# Heavy- and light-chain contacts on a Nif11 domain-containing protein from Pseudoalteromonas

An aspartate beside two tryptophans is the most distinctive feature of this site, and in the starting model an arginine from the antibody reaches into it. The target is a Nif11 domain-containing protein from Pseudoalteromonas, and the binder is an antibody Fv made of a heavy and a light variable domain. Structures and rankings alike are computed predictions about the interface, and no experiment stands behind them.

Target sequence: MGLNSNGLKQFSENLKKLQNKQSVPLDDLMTDKFIADNTHHKTFEKLLNASGYSVETESDFEVIPDDKWDIHIANCTNFSSWQEMQQAAANEYVSKQLLG

Starting design, heavy then light chain: VH: QVQLVQSGAEVKKPGASVKVSCKASGYTGSGQEVSWVRQAPGQGIEWMGWINPYKGETNYAQKVQGRVTMTTDRSTSTAYMDLRSLRSDDTAVYYCARPDYYRGRYYDFDNGMSVWGQGTTVTVSS VL: DVVMTQSPLSLPVTLGQPASISCRSSQSLLDSFGFTDLNWFQQRPGQSPRRLIYKVSFRDSGVPDRFSGSGSGTDFTLKISRVEAEDVGFYYCMQDLQSPYTFGGGTKVEIK

Co-folded model of the target and the binder:
């Protein structure tokens, strides 16, 4: 799909915003659409609850052993690891940010 | 923070092989790409390749293609670089490097060589 | 291969004075995420390289704010606003847009 002059201006503005970001909140990456498209679950919260870890706070998520979390992701998603899943979500996020 | 500890110095003859190890400790994150670079005495830095430890996928610089094999052992969080058919111009300090990575509330766009090993001196002499 | 060209090769500086190192790439370093994949490394005598800057201008954790990176397209600059004795060593730019990842030839910073 081509861009008209208004689309080029918006793309340029979106690019500048993206270039100022070092990181993105996980909640902005792991959208319901992304999760439903790539896993057996409808939301990231449901995927997280299926891990068997009691995750009520963000710190609870952070302490899950990396190897066990990767195994859970490989079992429940189209991805082989948490890093691969995050990369795919980030690619989709960036595309959406740039194209509006 | 991830720390990378490499194996000790090696002295080799031309035609031999060397295998350098790079063990990650501390907070490591699985699936992180590990790059290998080298620096000949008094010279700049030359990238040799990377390995993705989760998929086993590798990418080697053309200069070392055919002589290098990079592998990982995920159970020990160790990456290996095996360089065969050594020549005197392979004399260098060899470094491993990878991202520093946390699983948490943010995805960080930084996926580069932020963490480096201490280096392994490989000397090839007759 | 992307060629990375640094200047100057040697940069003698006076303590407390600014320093500036130039890096030019043979092609654009813009990635599919919209970032420019240009990095700066410091190597103090006898030490491993240490990354200072990534994505042109983002400082690594623990890097003093006297170090800054800038640039666009194919032209990039590392600046040290006030050189300190601990800044002696070699500085390298590096691109990680595409394999093989390539480094500039290095700039030796020394106190005169």
């Amino acid at each position: 799909m081509g861009l008209n002059s208004n689309g080029l201006k918006q793309f340029s503005e979106n690019l500048k915003k993206l270039q100022n970001k070092q990181s993105v909140p996980l909640d902005d990456l792991m959208t319901d659409k992304f999760i439903a498209d790539n896993t057996h679950h409808k939301t990231f919260e449901k995927l997280l609850n299926a891990s068997g870890y009691s995750v009520e706070t963000e710190s609870d998520f952070e302490v899950i052993p990396d190897d066990k979390w990767d195994i859970h992701i490989a079992n429940c998603t189209n991805f082989s690891s948490w890093q691969e899943m995050q990369q795919a979500a980030a690619n989709e996020y960036v595309s959406k940010q740039l194209l509006g | 923070q991830v720390q990378l500890v490499q194996s000790g110095a090696e002295v080799k003859k031309p035609g031999a092989s060397v295998k350098v190890s790079c063990k990650a400790s501390g907070y490591t994150g699985s699936g992180q790409e590990v790059s290998w670079v080298r620096q000949a005495p008094g010279q700049g830095i030359e990238w040799m390749g990377w390995i993705n430890p989760y998929k086993g996928e590798t990418n080697y610089a053309q200069k070392v293609q055919g002589r290098v094999t990079m592998t990982t052992d995920r159970s020990t969080s160790t990456a290996y670089m095996d360089l065969r058919s050594l020549r005197s111009d392979d004399t260098a300090v060899y470094y491993c490097a990878r991202p520093d990575y946390y699983r948490g509330r943010y995805y960080d766009f930084d996926n580069g060589m932020s963490v480096w090993g201490q280096g392994t001196t490989v000397t090839v002499s007759s | 291969d992307v060629v990375m060209t640094q200047s100057p090769l040697s940069l003698p500086v006076t303590l407390g004075q600014p320093a500036s190192i130039s890096c030019r790439s043979s092609q654009s370093l813009l990635d599919s995420f919209g970032f420019t994949d240009l990095n700066w490394f410091q190597q103090r005598p006898g030490q491993s390289p240490r990354r200072l800057i990534y994505k042109v201008s983002f400082r690594d954790s623990g890097v003093p704010d006297r170090f800054s990176g800038s640039g666009s397209g194919t032209d990039f600059t590392l600046k040290i606003s006030r050189v300190e004795a601990e800044d002696v060593g070699f500085y390298y730019c590096m691109q990680d847009l595409q394999s093989p990842y390539t480094f500039g030839g290095g700039t030796k910073v020394e106190i005169k």

Residues are numbered sequentially along each chain. The aspartate is target Asp66, and heavy Arg103, in the third heavy loop (CDR-H3), forms a salt bridge with it while packing against target Phe61, Ile64, Trp69 and Trp82. Further along the same loop, the binder runs beside the target strand Ser23-Val24-Pro25. The light chain covers target Gln19 to Gln22 and the helix carrying Asn91 and Val94. Each variant below is compared with the working design, the best one so far.

## The strand at Val24 and the heavy third loop

The first variant combines two neighbouring CDR-H3 swaps, heavy tyrosine 106 to threonine and heavy tyrosine 107 to glycine. Tyr106 packs on target Ser23 and Pro25. Tyr107 pairs backbone to backbone with Val24 and lays its ring on Leu29, Gln86 and Ala90. The modelled interaction gets much weaker, and the starting design stays the working design. The prediction no longer places the complex reliably, so no new contacts can be read. Losing two aromatic side chains at once probably strips away much of the packing, though the pair cannot be separated.

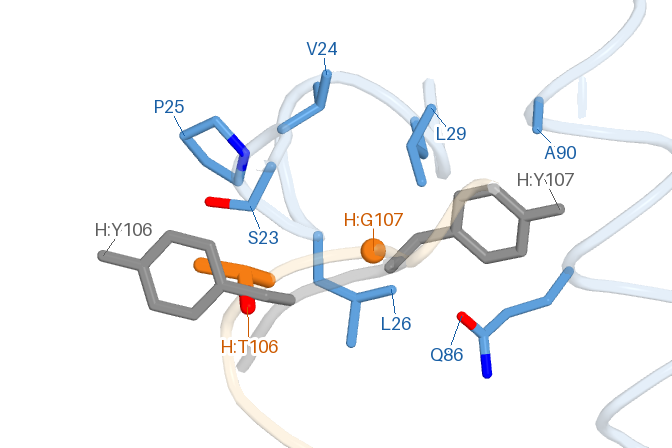
Close-up of heavy tyrosine 106 to threonine and tyrosine 107 to glycine, old side chains gray, new ones orange, and target residues including Val24, Leu29 and Ala90 blue. Throughout, dashed lines are the polar contacts of just the one model drawn; a bond that most other predictions lack is treated as absent in the text.

The next variant joins heavy tyrosine 54 to methionine, in CDR-H2, with heavy phenylalanine 109 to lysine, in CDR-H3. Tyr54 hydrogen-bonds to the backbone of target Ser80 and packs on Ser80 and Ser81. Phe109 packs on Lys21, Val24 and Val94, and its backbone pairs with that of Gln22. The swaps are predicted to weaken binding severely, and the working design is unchanged. Again the model offers no dependable arrangement. A likely contributor is the positive charge brought to a greasy patch that also holds target Lys21.

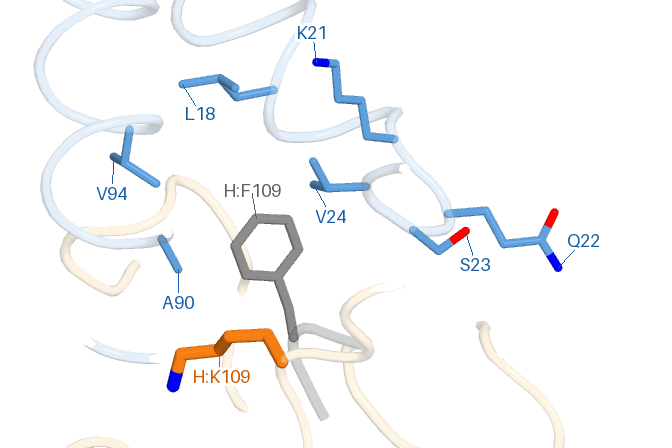
Close-up of heavy phenylalanine 109 to lysine, with target Lys21, Gln22, Val24 and Val94 among the residues drawn.

Heavy tyrosine 107 to valine is then paired with light tyrosine 54 to methionine. The heavy residue has the Val24 pairing and helix packing already described; the light one, in the framework, hydrogen-bonds to target Gln22. The modelled interaction becomes far weaker, so neither swap is kept. No trustworthy contacts emerge. Valine is smaller than tyrosine, and methionine cannot replace a hydroxyl's hydrogen bond; either loss could matter.

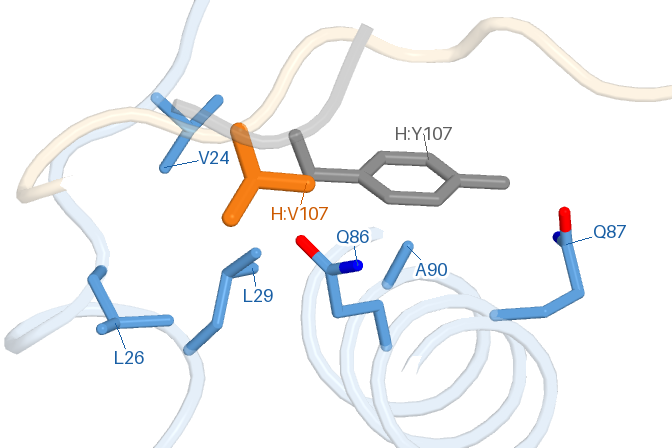
Close-up of heavy tyrosine 107 to valine, with target Val24, Leu29, Gln86 and Ala90 among the residues drawn.

## The helix face from Val55 to Phe61

Here heavy glycine 104 to phenylalanine, in CDR-H3, comes with light phenylalanine 33 to leucine, in CDR-L1. Gly104 only skims target Leu26, Glu58, Phe61 and Glu62, while light Phe33 packs on Asn91 and Val94. Together they are predicted to weaken binding, and the working design stands. Phe104 does gain packing on Val55, Glu58 and Phe61, and Leu33 keeps its predecessor's neighbours. Elsewhere, however, heavy Tyr27 leaves Asp66, heavy Tyr54 shifts from Ser80 towards Asp70, and Arg103 loses its bond to the backbone of Phe61. The bulk added at 104 may disturb these neighbours.

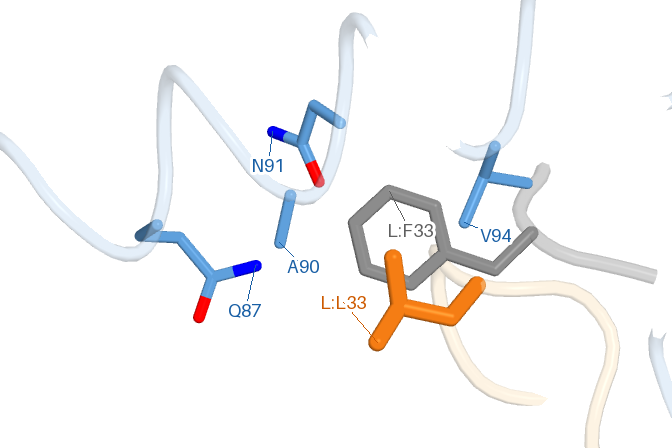
Close-up of light phenylalanine 33 to leucine, beside target Gln87, Ala90, Asn91 and Val94.

The following variant changes heavy tyrosine 54 to asparagine and heavy arginine 105 to phenylalanine. Tyr54 holds Ser80 and Ser81 as before. Arg105, in CDR-H3, packs on target Glu58 and uses its backbone to bond with Leu26 and Glu58. The modelled interaction gets stronger, and both swaps enter the working design. Phe105 keeps the backbone bonds and spreads its packing over Val55, Thr57, Glu58 and Phe61, while Asn54 hydrogen-bonds to Ser81. Heavy Arg74, in the framework, also gains a salt bridge with Asp70, although Tyr27 no longer packs on Asp66. An aromatic ring plausibly suits the nonpolar Val55 and Phe61 better than a charged chain does, but the gain belongs to the pair.

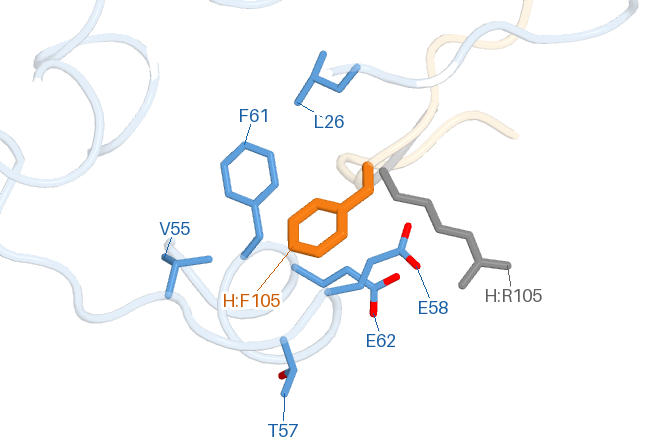
Close-up of heavy arginine 105 to phenylalanine, with target Leu26, Val55, Thr57, Glu58, Phe61 and Glu62.

## The light-chain border from Gln19 to Gln22

Heavy phenylalanine 109 to isoleucine is made alone. In the working design Phe109 packs on target Gln22, Val24 and Val94 and pairs its backbone with Gln22. The swap is predicted to weaken binding by a wide margin, and Phe109 stays. Ile109 retains only the packing on Gln22; the backbone pairing is gone, as are the light-chain bonds from Gly34 to Gln19 and from Tyr54 to Gln22. Isoleucine is hydrophobic too, so the missing aromatic ring is the probable problem.

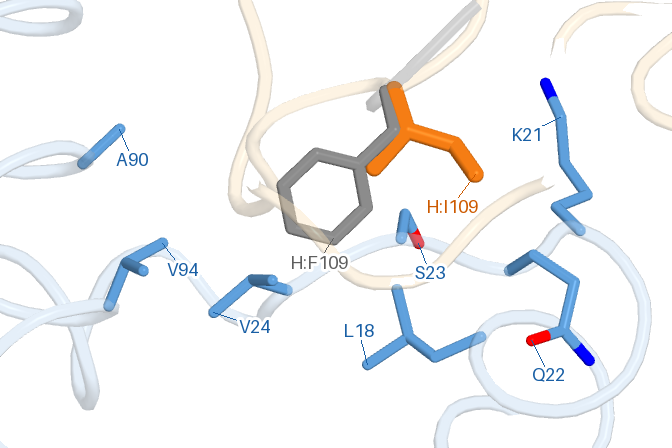
Close-up of heavy phenylalanine 109 to isoleucine, with target Lys21, Gln22, Val24 and Val94 among the residues drawn.

Next come heavy asparagine 52 to methionine, in CDR-H2, and light phenylalanine 58 to asparagine, in CDR-L2. Asn52 makes no lasting contact with the target, whereas Phe58 packs on target Asn20 and Gln22. The modelled interaction weakens, and the working design is retained. Met52 is equally detached, and Asn58 merely grazes Gln19 and Gln22. Light Tyr54 also loses its bond to Gln22. The smaller side chain at 58 probably covers less surface, but a contribution from 52 cannot be excluded.

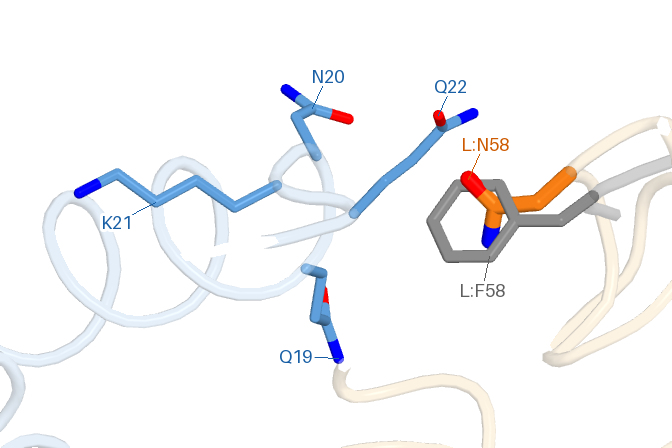
Close-up of light phenylalanine 58 to asparagine, with target Gln19, Asn20, Lys21 and Gln22.

Heavy aspartate 108 to serine is another single swap in CDR-H3. Asp108 sits near target Gln22 and Ser23 without gripping either. Predicted binding is essentially unchanged, and the working design keeps its aspartate. Ser108 lies just as loosely there. Around it, heavy Tyr102 gains packing on Glu58, while Tyr106 loses Pro25 and light Tyr54 loses its bond to Gln22. With so little contact at 108, its charge seems to matter little.

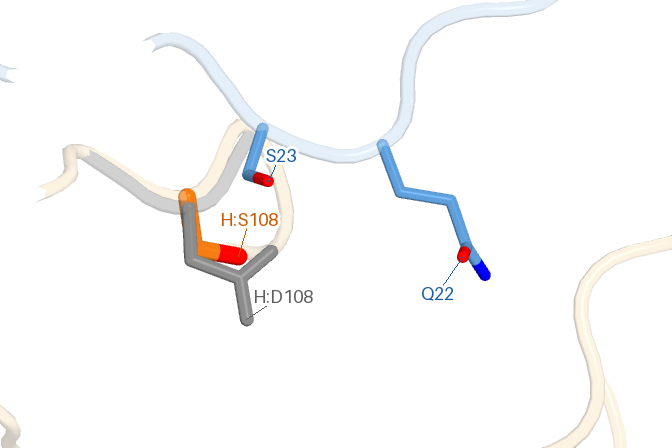
Close-up of heavy aspartate 108 to serine, near target Gln22 and Ser23.

Heavy tyrosine 107 to leucine is combined with light serine 32 to tryptophan, in CDR-L1. Tyr107 still pairs with Val24 and packs on Leu29, Gln86 and Ala90; Ser32 lies close to Val94 with little contact. The modelled interaction gets much weaker, and both swaps are dropped. Leu107 preserves the backbone pairing and the packing on Leu29 and Gln86 but not on Ala90, and Trp32 gains a hydrogen bond to Asn91. These modest changes do not fully explain so large a fall, though the lost tyrosine ring may contribute.

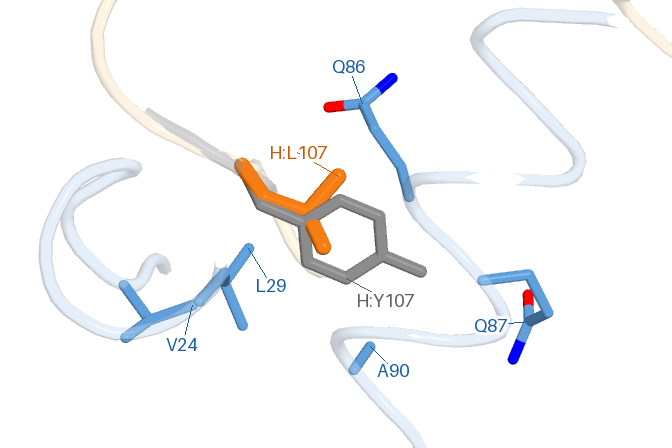
Close-up of heavy tyrosine 107 to leucine, with target Val24, Leu29, Gln86, Gln87 and Ala90.

## Phe61, the second heavy loop and Gln19

This variant takes heavy asparagine 54 back to tyrosine and changes heavy phenylalanine 105 to leucine. Asn54 bonds to target Ser81; Phe105 packs across Val55, Thr57, Glu58 and Phe61. The pair is predicted to weaken binding, so Asn54 and Phe105 remain. Leu105 keeps the backbone bonds to Leu26 and Glu58 but packs only on Glu58, and Tyr54 makes just glancing contact with Ser80 and Glu84. Leucine is probably too small to cover the patch as phenylalanine does, though both positions changed.

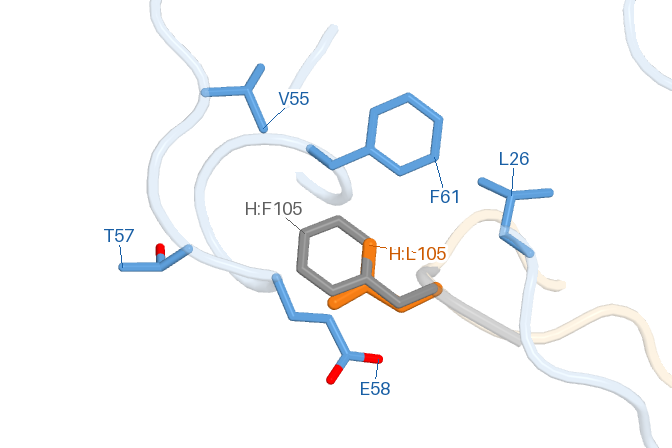
Close-up of heavy phenylalanine 105 to leucine, with target Leu26, Val55, Thr57, Glu58 and Phe61.

Heavy asparagine 52 to proline returns to CDR-H2, at a residue without a steady target contact. The modelled interaction weakens, and Asn52 is kept. Pro52 does not touch the target either, while heavy Tyr101 gains packing on Gln83 and Phe109 trades Gln22 for Tyr93. The contacts do not account for the loss; proline's rigidity may disfavor the loop's shape.

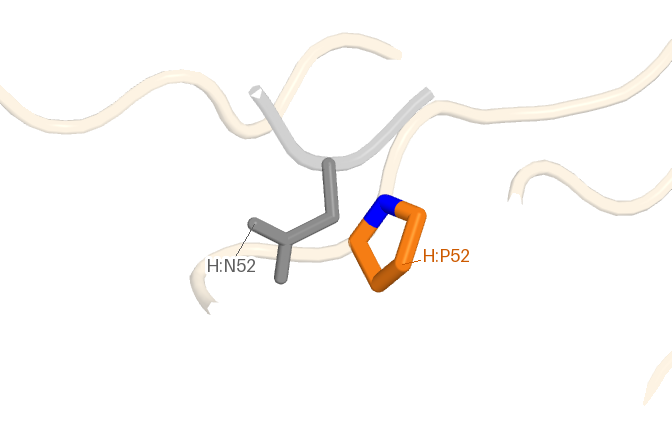
Close-up of heavy asparagine 52 to proline, with the old binder laid onto the new pose and no target residue near enough to be drawn.

Light phenylalanine 35 to leucine tests CDR-L1, where Phe35 packs on target Gln19 and Lys21. Alone, it is predicted to weaken binding, and the phenylalanine stays. Leu35 still meets Gln19 but loses Lys21, consistent with a smaller, non-aromatic side chain covering less of this edge.

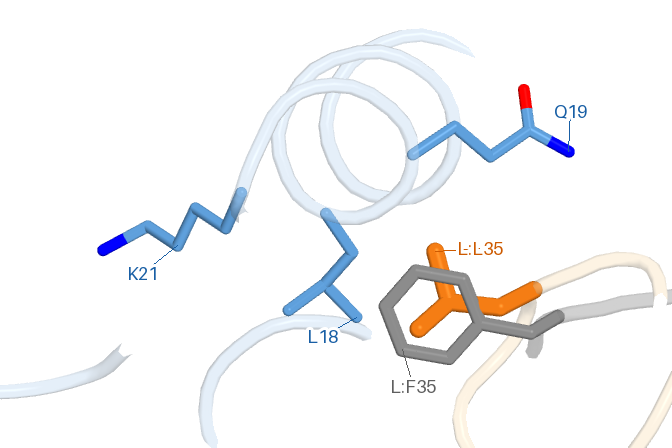
Close-up of light phenylalanine 35 to leucine, with target Leu18, Gln19 and Lys21.

## The helix at Asn91 and Val94

Heavy tyrosine 106 to serine now accompanies light phenylalanine 33 to arginine. Tyr106 packs on target Ser23 and Pro25, and light Phe33 packs on Ala90, Asn91 and Val94. The modelled interaction gets stronger, and both swaps join the working design. Arg33 hydrogen-bonds to Asn91 and to the backbone of Gln87 while still packing on Val94. Ser106 has only loose neighbours, among them Val24 and Pro25. Arginine's ability to hydrogen-bond along this partly polar helix is a likely benefit, but the share due to Ser106 is unknown.

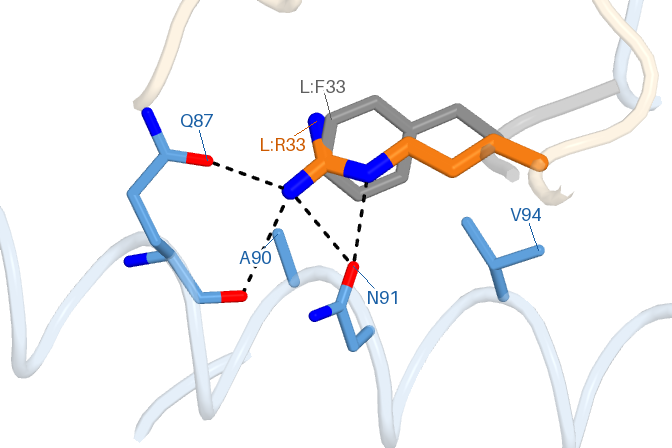
Close-up of light phenylalanine 33 to arginine, with target Gln87, Ala90, Asn91 and Val94.

Heavy phenylalanine 109 to isoleucine reappears on this background, with light glycine 34 to asparagine. Phe109 now packs on target Lys21, Val24, Tyr93 and Val94 and keeps its backbone pairing with Gln22; Gly34 offers a backbone bond to Gln19. Binding is predicted to weaken drastically, and neither swap is carried forward. The complex cannot be placed with confidence. Losing the ring at 109 is again a plausible cause, which leaves the effect of Asn34 unresolved.

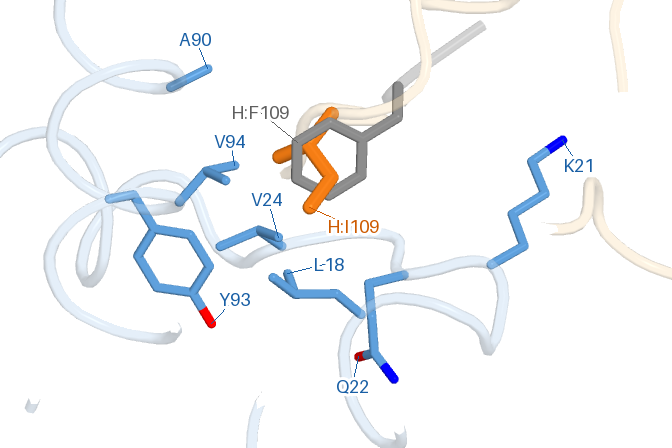
Close-up of heavy phenylalanine 109 to isoleucine on the later background, with target Gln22, Val24, Tyr93 and Val94 among the residues drawn.

## Gln83 and the acidic pair Glu58 and Glu62

Heavy glycine 31 to valine, in CDR-H1, is made alone where Gly31 just brushes target Gln83. The modelled interaction weakens, and the glycine remains. Val31 has no steady contact, and nearby heavy Gln32 loses its backbone bond to Gln83. Heavy Tyr102 also loses its bond to Glu58, and light Arg33 its bond to the backbone of Gln87. A bulkier, nonpolar side chain probably fits poorly beside the polar Gln83.

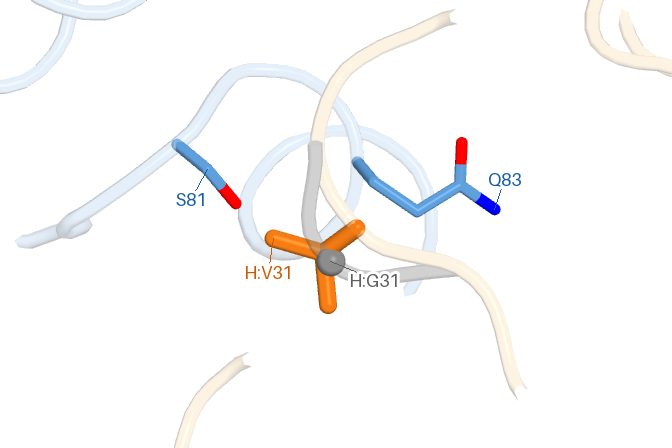
Close-up of heavy glycine 31 to valine, near target Ser81 and Gln83.

Heavy tyrosine 102 to arginine is a single swap in CDR-H3. Tyr102 hydrogen-bonds to, and packs on, target Glu58 and Glu62. The change is predicted to strengthen binding, and Arg102 enters the working design. It forms a salt bridge with Glu62, giving up the contacts with Glu58. Heavy Asn54 gains a bond to Gln83 and Tyr101 one to Trp82, while Gln32 loses its bond to Gln83. Opposite charge is the simplest explanation for the gain.

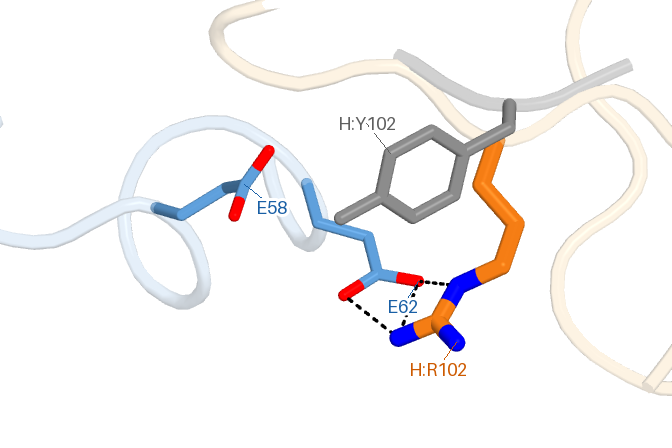
Close-up of heavy tyrosine 102 to arginine, with target Glu58 and Glu62.

## The assembled interface

The last working design is the overall best, and its modelled interaction is much stronger than that of the starting design. It carries heavy Arg102, Phe105, Ser106 and Asn54, together with light Arg33.

Final design, heavy then light chain: VH: QVQLVQSGAEVKKPGASVKVSCKASGYTGSGQEVSWVRQAPGQGIEWMGWINPNKGETNYAQKVQGRVTMTTDRSTSTAYMDLRSLRSDDTAVYYCARPDYRRGFSYDFDNGMSVWGQGTTVTVSS VL: DVVMTQSPLSLPVTLGQPASISCRSSQSLLDSRGFTDLNWFQQRPGQSPRRLIYKVSFRDSGVPDRFSGSGSGTDFTLKISRVEAEDVGFYYCMQDLQSPYTFGGGTKVEIK

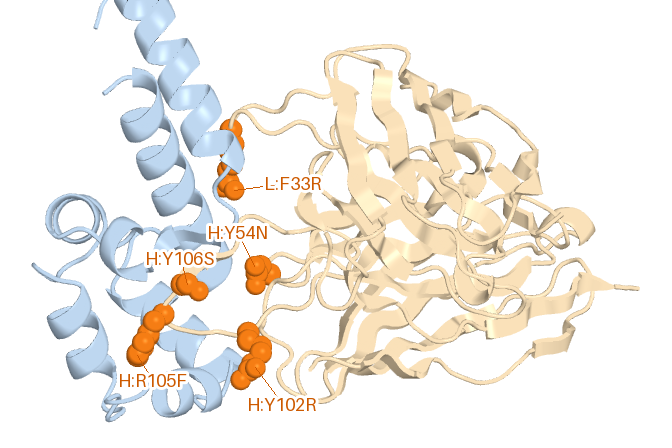
The whole final complex, target pale blue and binder pale orange, with the side chains that differ from the start as orange spheres.

## What this target wants from a binder

The predictions favor a CDR-H3 that alternates charge and aromatic surface. Arg102 suits Glu62, as its single swap shows. Arg103 spans Asp66 and its aromatic surroundings throughout, though it is never varied. At 105, phenylalanine is favored over arginine and leucine beside Val55 and Phe61, with the caution that residue 54 changed each time. Phe109 is the clearest anchor: isoleucine alone is heavily penalized, and lysine fares no better in a pair. Tyr107 looks similarly demanding, since glycine, valine and leucine all accompany large losses, but never alone.

On the light chain, an aromatic residue is favored at 35 and probably at 58, and arginine looks promising at 33 for reaching Asn91. In the heavy chain's first two loops, the predictions favor keeping Gly31 small and avoiding proline at 52, while asparagine at 54 can serve the polar Ser81 and Gln83. Position 108 appears tolerant. The main things to avoid are shrinking or charging the aromatic anchors near Val24, and adding bulk where the binder only skims the target.